Designing an antibody Fv against a MoaD/ThiS family protein

The starting design was an antibody Fv set against a MoaD/ThiS family protein from an Aerophobetes bacterium. Every structure and outcome here reflects how a predictive model saw the interface, with nothing measured at the bench.

Target: MPEVLVKFYAGLKEKIGKSEVAVKANNPKEAIDALKYKLGDNFSRWVLGKDGLIKDHYVFLVNEQIVNKENLNTKKLKEGDILHIFPPIAGG

Starting design: VH: QVQLLQSGAELVRPGASVTLSCKASGYTFSEYIIHWVKQTPVRGLDWIGAFDLELDDAASNQKVKGRAILTADKSSSTAYMELRSLTSEDSAVYYCTRDEGGGRMDVWGTGTTVTVSS VL: DVLMTQTPLSLPVSLGGQASISCRSSQSHLGPVDPKFLEWYLQKPGQSPKLLIYKVSNRFSGVPDRFSGSGSGTDFTLKISRVETEDLGVYYCFQRGIFTSTFGGGTKLEIK

Here is the predicted structure of the unmutated complex.
Amino acid sequence: MPEVLVKFYAGLKEKIGKSEVAVKANNPKEAIDALKYKLGDNFSRWVLGKDGLIKDHYVFLVNEQIVNKENLNTKKLKEGDILHIFPPIAGG
Amino acid sequence: QVQLLQSGAELVRPGASVTLSCKASGYTFSEYIIHWVKQTPVRGLDWIGAFDLELDDAASNQKVKGRAILTADKSSSTAYMELRSLTSEDSAVYYCTRDEGGGRMDVWGTGTTVTVSS
Amino acid sequence: DVLMTQTPLSLPVSLGGQASISCRSSQSHLGPVDPKFLEWYLQKPGQSPKLLIYKVSNRFSGVPDRFSGSGSGTDFTLKISRVETEDLGVYYCFQRGIFTSTFGGGTKLEIK
Repeated sequence: MPEVLVKFYAGLKEKIGKSEVAVKANNPKEAIDALKYKLGDNFSRWVLGKDGLIKDHYVFLVNEQIVNKENLNTKKLKEGDILHIFPPIAGG
Repeated sequence: QVQLLQSGAELVRPGASVTLSCKASGYTFSEYIIHWVKQTPVRGLDWIGAFDLELDDAASNQKVKGRAILTADKSSSTAYMELRSLTSEDSAVYYCTRDEGGGRMDVWGTGTTVTVSS
Repeated sequence: DVLMTQTPLSLPVSLGGQASISCRSSQSHLGPVDPKFLEWYLQKPGQSPKLLIYKVSNRFSGVPDRFSGSGSGTDFTLKISRVETEDLGVYYCFQRGIFTSTFGGGTKLEIK
């Protein structure tokens, strides 16, 4: 399984307590599951919606590509990929 | 029913400050984002900034950064925008609007007219 | 800074005719991780703006299917088939970004 780096932005860094976390995953859905396991309920509270997926108003990228619900299981991750999780508003 | 009720018209002098309020009802205020939008006849709609009530975080455009202070009171379901150091260019109608998620400003207030007398 | 240019500034149409409004962004994004989303709003005379289209082409709830959005990159279009009197007003495109969001200058739809 490739190792990828997950980055949190803006106010999310403070809520999570880290700006980045490394996980092993073959696709974005597995990366979300790995983050839930590694970071626990705090990750779920601030990042996930009721469906257990990234909150609808957040932006989820693999490198420069937006990942939506339709391709969570089908997009392949590569070693060194960077996953970005943005809340909708980022002041800087 | 979902509503955003905005404070009444303001007449203010140059150099003063004004605070506009936006009271939400009919939904869970703390789970959404409130945007502020300026409108003038010449320039039309202009995005001022937003306050994310879930993360307690704010952003504003560069033109008003440092002058526009966005806050909220969750207990009263009210968002606020303070504009400082007013000039005649700040005379406008100011809207608050709710962001439903997915990048959608779906509910708008009725607007507050600010007049900065010269 | 992103500039959104709408054309035309004023658009006279016949009732039942078709209208086409263009919106062009000066940039598709401002950096490697700054995606943008395009929305359309209508402001009727004396009213607050109302959402029509989000994420380029998705009609908001209650918006008639005679409204359609399209485009990619820097060029976006709103089309209105069979224009009705209730469609009169000023149309704004809005480019939503994570860090910066920008309205276009507006297009006034008028009946000939």

Numbering runs sequentially along each chain. The Fv sat around the target's C-terminal tail, with heavy-chain Ile33 on Pro88, heavy-chain Ala50 on Ile89, and light-chain Ile98 and Phe99 on Ala90. CDR-H2 also reached the target's helices and Lys55, while CDR-L1 lay over Val59, Glu64, Ile66 and Phe86. This design was the first lead.

Trial 1. Asparagine went in place of heavy-chain Asp52 and glutamine in place of heavy-chain Leu55, both in CDR-H2. The aspartate had grazed the target's Pro88, and the leucine had rested against Lys15, Trp46 and Pro87. The prediction was a large loss in affinity. No reliable pose emerged. A polar amide may have suited that largely hydrophobic patch poorly, though either mutation could have been responsible.

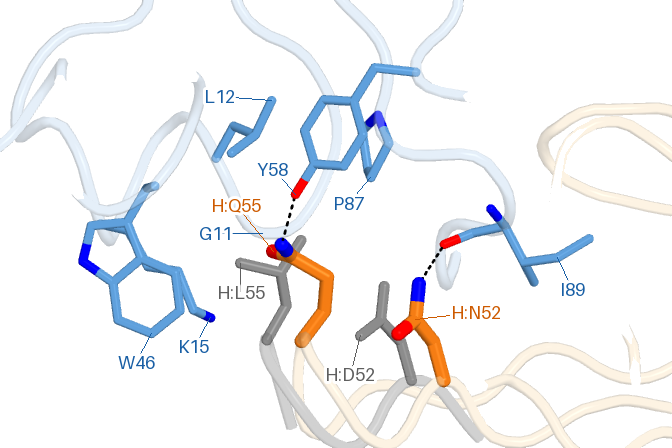
Heavy-chain Leu55 to glutamine and Asp52 to asparagine near Lys15, Trp46 and Pro87, with old side chains gray, new ones orange and target residues blue. Dashes in these pictures mark polar contacts in a single prediction; the discussion ignores those that don't recur across predictions.

Trial 2. Glutamate was tried in place of heavy-chain Asp57, in CDR-H2, which had hydrogen-bonded to the backbone of the target's Gly11. Predicted binding was maintained. The longer acid kept that bond, added one to the Gly91 backbone and touched Ala90, so extra reach alone seemed insufficient.

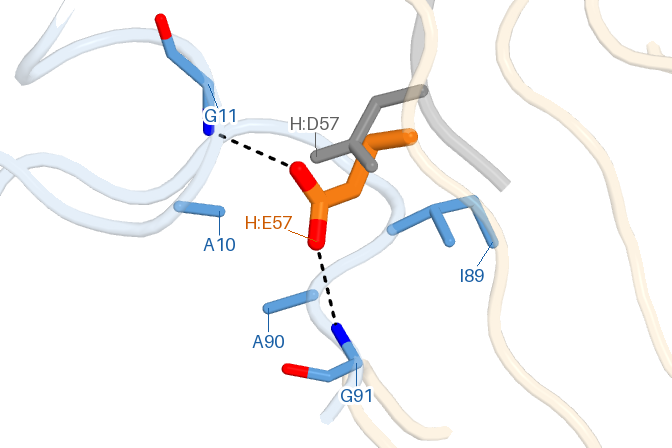
Heavy-chain Asp57 to glutamate, beside the target's Gly11, Ala90 and Gly91.

Trial 3. This variant had threonine in place of heavy-chain Ser30 (CDR-H1) and isoleucine in place of light-chain Val33 (CDR-L1). The serine had lacked a stable contact, while the valine had leaned on the target's Phe86. It was expected to bind about as strongly as the current lead. Both conservative replacements behaved like their predecessors.

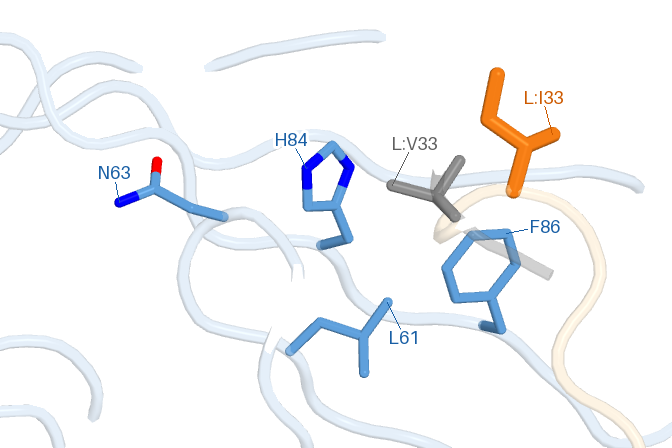
Light-chain Val33 to isoleucine, near the target's Leu61 and Phe86.

Trial 4. Glutamate went in place of heavy-chain Gly101 (CDR-H3), which had brushed the target's His57, and asparagine in place of light-chain Asp34 (CDR-L1), which had no lasting contact. Modelled affinity rose, and this became the current lead. The glutamate found no partner, and the asparagine only skimmed Ile66 and Asn68. Elsewhere, light-chain Lys55 formed a salt bridge with the target's Asp56, light-chain Phe37 moved from Ile66 to His57, and light-chain Val33 left Phe86. The benefit may have come from this resettling, but neither mutation was isolated.

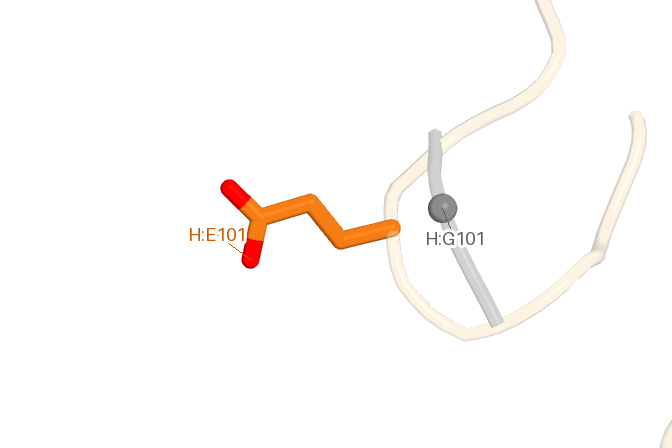
Heavy-chain Gly101 to glutamate, with the old binder overlaid on the new pose and no target residue near enough to draw.

Trial 5. Valine was put in place of heavy-chain Ala59, a CDR-H2 residue lightly touching the target's Ile89, Ala90 and Gly91. Computed binding came out weaker than for the current lead. Valine pressed on Ile89 and Gly91, but heavy-chain Ile33 lost its contact with Ile89. The branched side chain probably nudged the tail out of position.

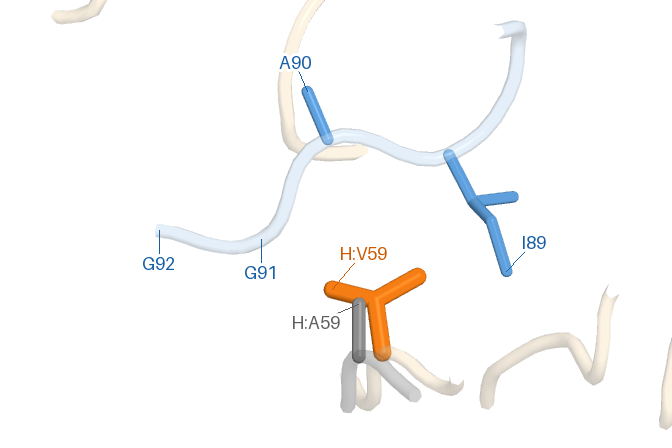
Heavy-chain Ala59 to valine, along the target's Ile89 to Gly92.

Trial 6. Lysine went in place of light-chain Phe37, which had lain against the target's Asp56 and His57. The forecast was no real difference in affinity. Lysine stayed against His57 and hydrogen-bonded to its backbone, perhaps compensating for the missing ring.

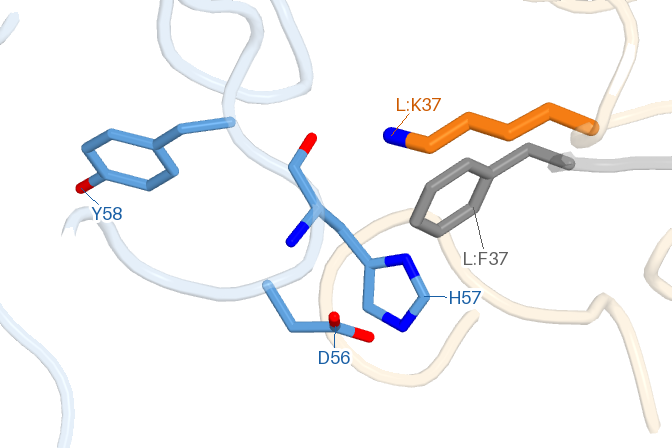
Light-chain Phe37 to lysine, by the target's Asp56, His57 and Tyr58.

Trial 7. The mutations were tyrosine in place of heavy-chain Gly103 (CDR-H3), which had grazed the target's His57, and glutamine in place of light-chain Pro32 (CDR-L1), which had sat on Leu61. With both applied, predicted binding was essentially unchanged. Neither newcomer held a contact, but light-chain Asn34 settled onto Ile66, possibly offsetting the loss.

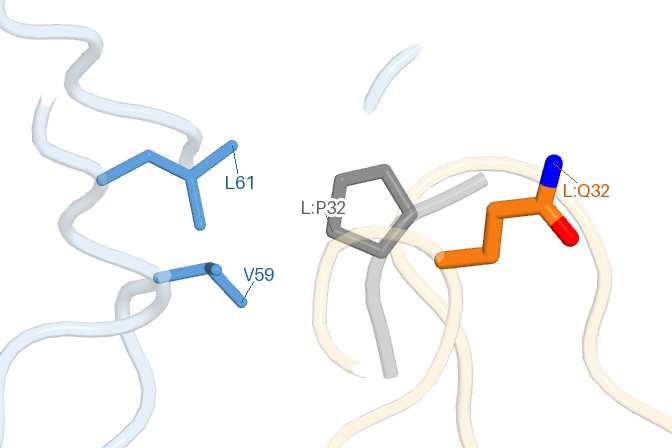
Light-chain Pro32 to glutamine, near the target's Val59 and Leu61.

Trial 8. Tyrosine went in place of heavy-chain Asp57, which had touched the target's Gly11 and bonded to its backbone. The variant was predicted to bind more strongly and became the current lead. Tyrosine spread across Ala10, Gly11, Ile89 and Ala90 and hydrogen-bonded to the Gly91 backbone. Light-chain Phe99 also gained Gly91, and light-chain Asn34 gained Ile66. Glutamate had bonded to Gly91 without benefit, so the likelier cause was the flat ring covering a surface left open by small target residues.

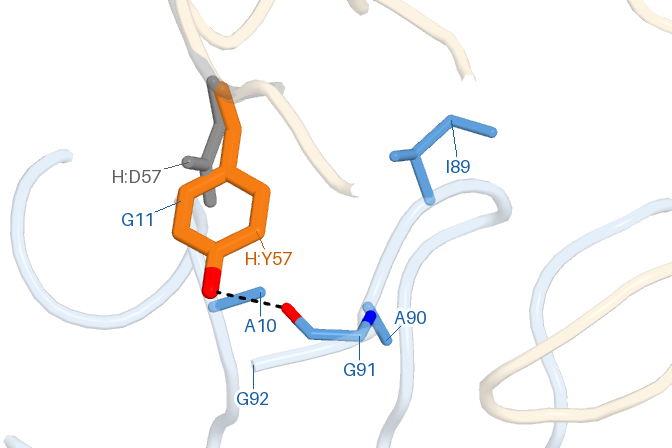
Heavy-chain Asp57 to tyrosine, with the target's Ala10, Gly11 and Ile89 to Gly92.

Trial 9. Glutamate was tried in place of light-chain Arg96, a CDR-L3 residue with no consistent target contact. Computed affinity fell. Glutamate found no partner either, and light-chain Pro32 came off the target's Ile66. The contacts explained little, although the charge reversal may have been unfavorable.

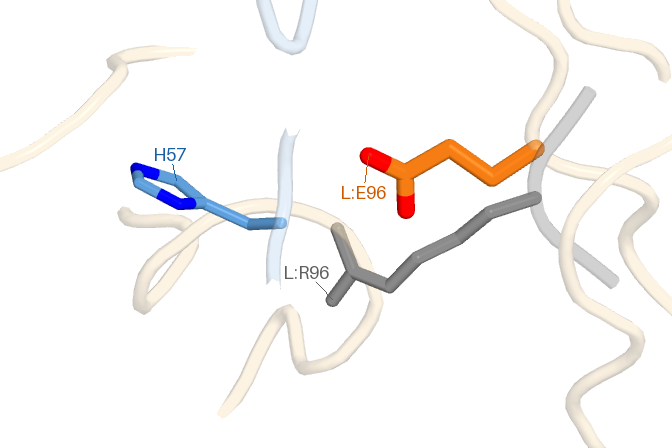
Light-chain Arg96 to glutamate, near the target's His57.

Trial 10. Aspartate returned in place of heavy-chain Tyr57, which had spanned the target's Ala10, Gly11 and tail. Leucine went in place of light-chain Pro32, which had contacted Leu61 and Ile66. Predicted binding came out weaker than for the current lead. Aspartate reached only Gly11, leucine had no stable contact, and both heavy-chain Ala59 and light-chain Phe99 lost Gly91. This agreed with trial 8 on the ring's value, though the leucine may have contributed.

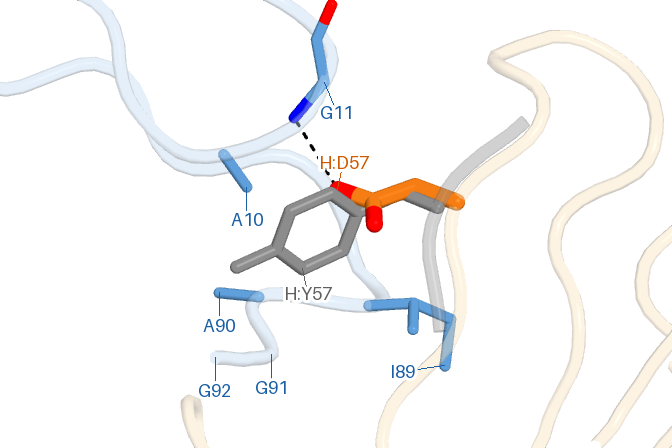
Heavy-chain Tyr57 to aspartate, with the target's Ala10, Gly11 and Ile89 to Gly92.

Trial 11. Glycine returned in place of heavy-chain Glu101, and tyrosine went in place of light-chain Ser101 (CDR-L3). Neither old residue had held onto the target. The prediction was a gain in affinity, making this the current lead. Tyrosine lay against Ile89 and hydrogen-bonded to the backbone of Pro88 and Ala90, while glycine brushed His57 and Pro88. Light-chain Arg96 now bonded to the backbone of His57, Pro87 and Pro88. This network apparently outweighed light-chain contacts lost at Ile66 and Gly91, but the two mutations could not be credited separately.

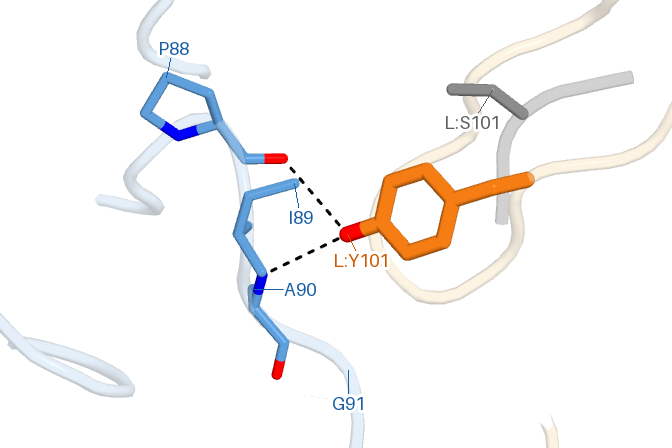
Light-chain Ser101 to tyrosine, beside the target's Pro88 to Gly91.

Trial 12. Aspartate went in place of heavy-chain Glu54 (CDR-H2), which had touched the target's Trp46 and formed a salt bridge with its Lys55. Valine went in place of light-chain Asn34, which had skimmed Ile66. Modelled binding was maintained. The shorter acid kept the bridge but left Trp46, and valine made no lasting contact. Light-chain Arg96 lost its bond to Pro88 and light-chain Tyr101 its bond to Ala90, suggesting some slack in the network.

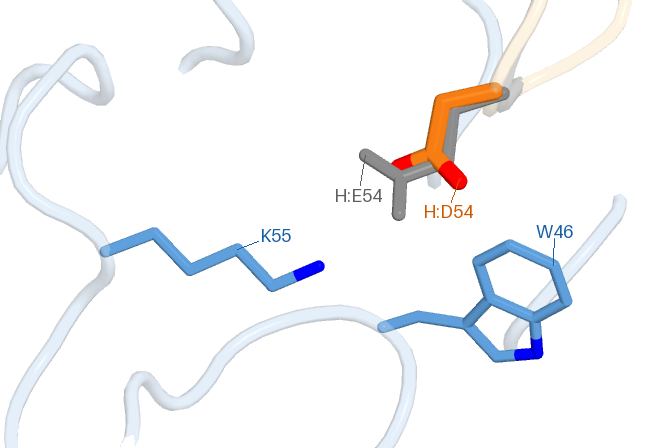
Heavy-chain Glu54 to aspartate, with the target's Trp46 and Lys55.

Trial 13. Phenylalanine was put in place of light-chain Leu30 (CDR-L1), which had just reached the target's Glu64. The variant was expected to bind about as strongly as the current lead. The ring found no partner, and light-chain Asn34 gained Ile66. Heavy-chain Glu54 lost its salt bridge to the target's Lys55, so that pairing seemed dispensable.

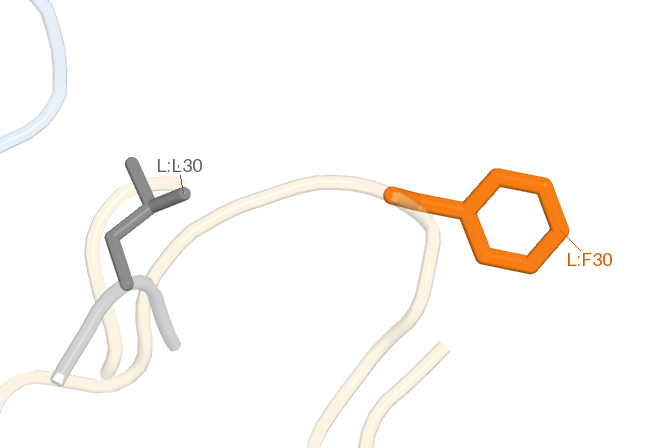
Light-chain Leu30 to phenylalanine, with the old binder overlaid on the new pose and no target residue within drawing range.

Trial 14. Lysine went in place of heavy-chain Ala50 (CDR-H2), which had sat against the target's Ile89, and asparagine in place of heavy-chain Gly102 (CDR-H3), which had grazed His57. Predicted affinity fell sharply. The complex could not be placed with confidence. A long, charged side chain probably could not fit beside Ile89, though the asparagine was not ruled out.

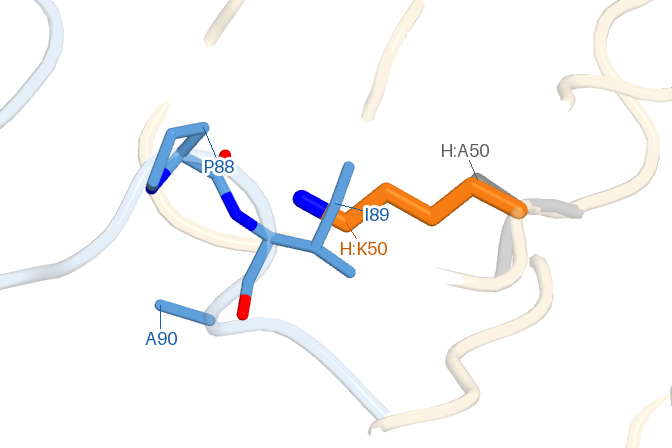
Heavy-chain Ala50 to lysine, overlaid on the earlier design's pose, with the target's Pro88, Ile89 and Ala90.

Trial 15. Phenylalanine went in place of heavy-chain Tyr57, which had covered the target's Ala10, Gly11 and Ile89 and bonded to Gly91. Lysine went in place of light-chain Arg96, which had bonded to the backbone of His57, Pro87 and Pro88. Computed binding came out about equal to the current lead's. Phenylalanine kept the packing without the hydrogen bond, again pointing to the ring, and lysine held only Pro88. Heavy-chain Trp47 gained Gly92, light-chain Phe37 left His57, and light-chain Tyr101 traded its Pro88 bond for one to Gly91.

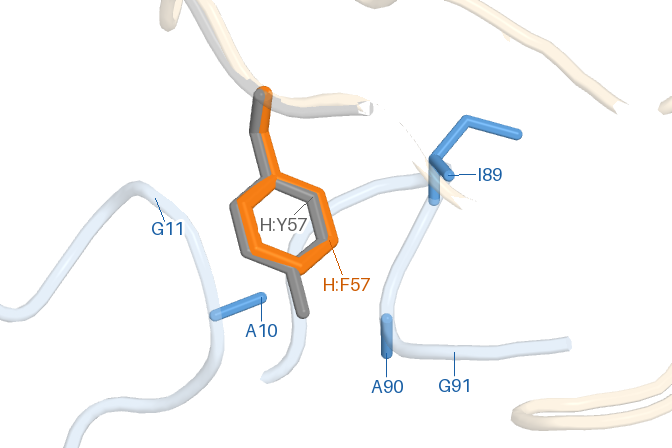
Heavy-chain Tyr57 to phenylalanine, with the target's Ala10, Gly11 and Ile89 to Gly91.

The best design overall came from trial 11. It differed from the start by heavy-chain Tyr57 and light-chain Asn34 and Tyr101, and was predicted to bind far better, with a confidently modelled interface.

Final design: VH: QVQLLQSGAELVRPGASVTLSCKASGYTFSEYIIHWVKQTPVRGLDWIGAFDLELDYAASNQKVKGRAILTADKSSSTAYMELRSLTSEDSAVYYCTRDEGGGRMDVWGTGTTVTVSS VL: DVLMTQTPLSLPVSLGGQASISCRSSQSHLGPVNPKFLEWYLQKPGQSPKLLIYKVSNRFSGVPDRFSGSGSGTDFTLKISRVETEDLGVYYCFQRGIFTYTFGGGTKLEIK

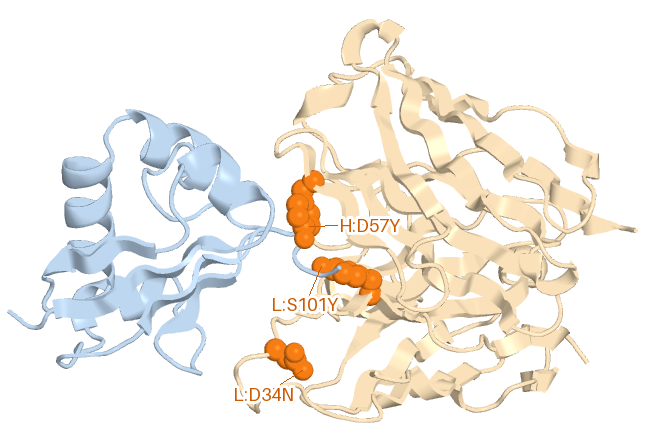
The final complex, with the target pale blue, the binder pale orange and side chains that differ from the start as orange spheres.

The predictions favored a binder that enclosed the target's tail from both chains. On the heavy chain, that meant an aromatic ring at 57 over Ala10, Gly11 and Ile89, with small residues at 50 and 59. Hydrophobic Ile33 met Pro88 and Ile89, Leu55 met Trp46 and Pro87, and acids at 54 and 56 faced the target's Lys55 and Lys15. On the light chain, the favored design had tyrosine at 101 and a basic residue at 96 bonding to the tail's backbone, with hydrophobic Ile98 and Phe99 against Phe86. CDR-L1 tolerated varied side chains. The predictions argued against valine at heavy-chain 59, a return to aspartate at heavy-chain 57 and an acid at light-chain 96. Lysine at heavy-chain 50 and glutamine at heavy-chain 55 also looked risky, although each was tried only alongside another mutation.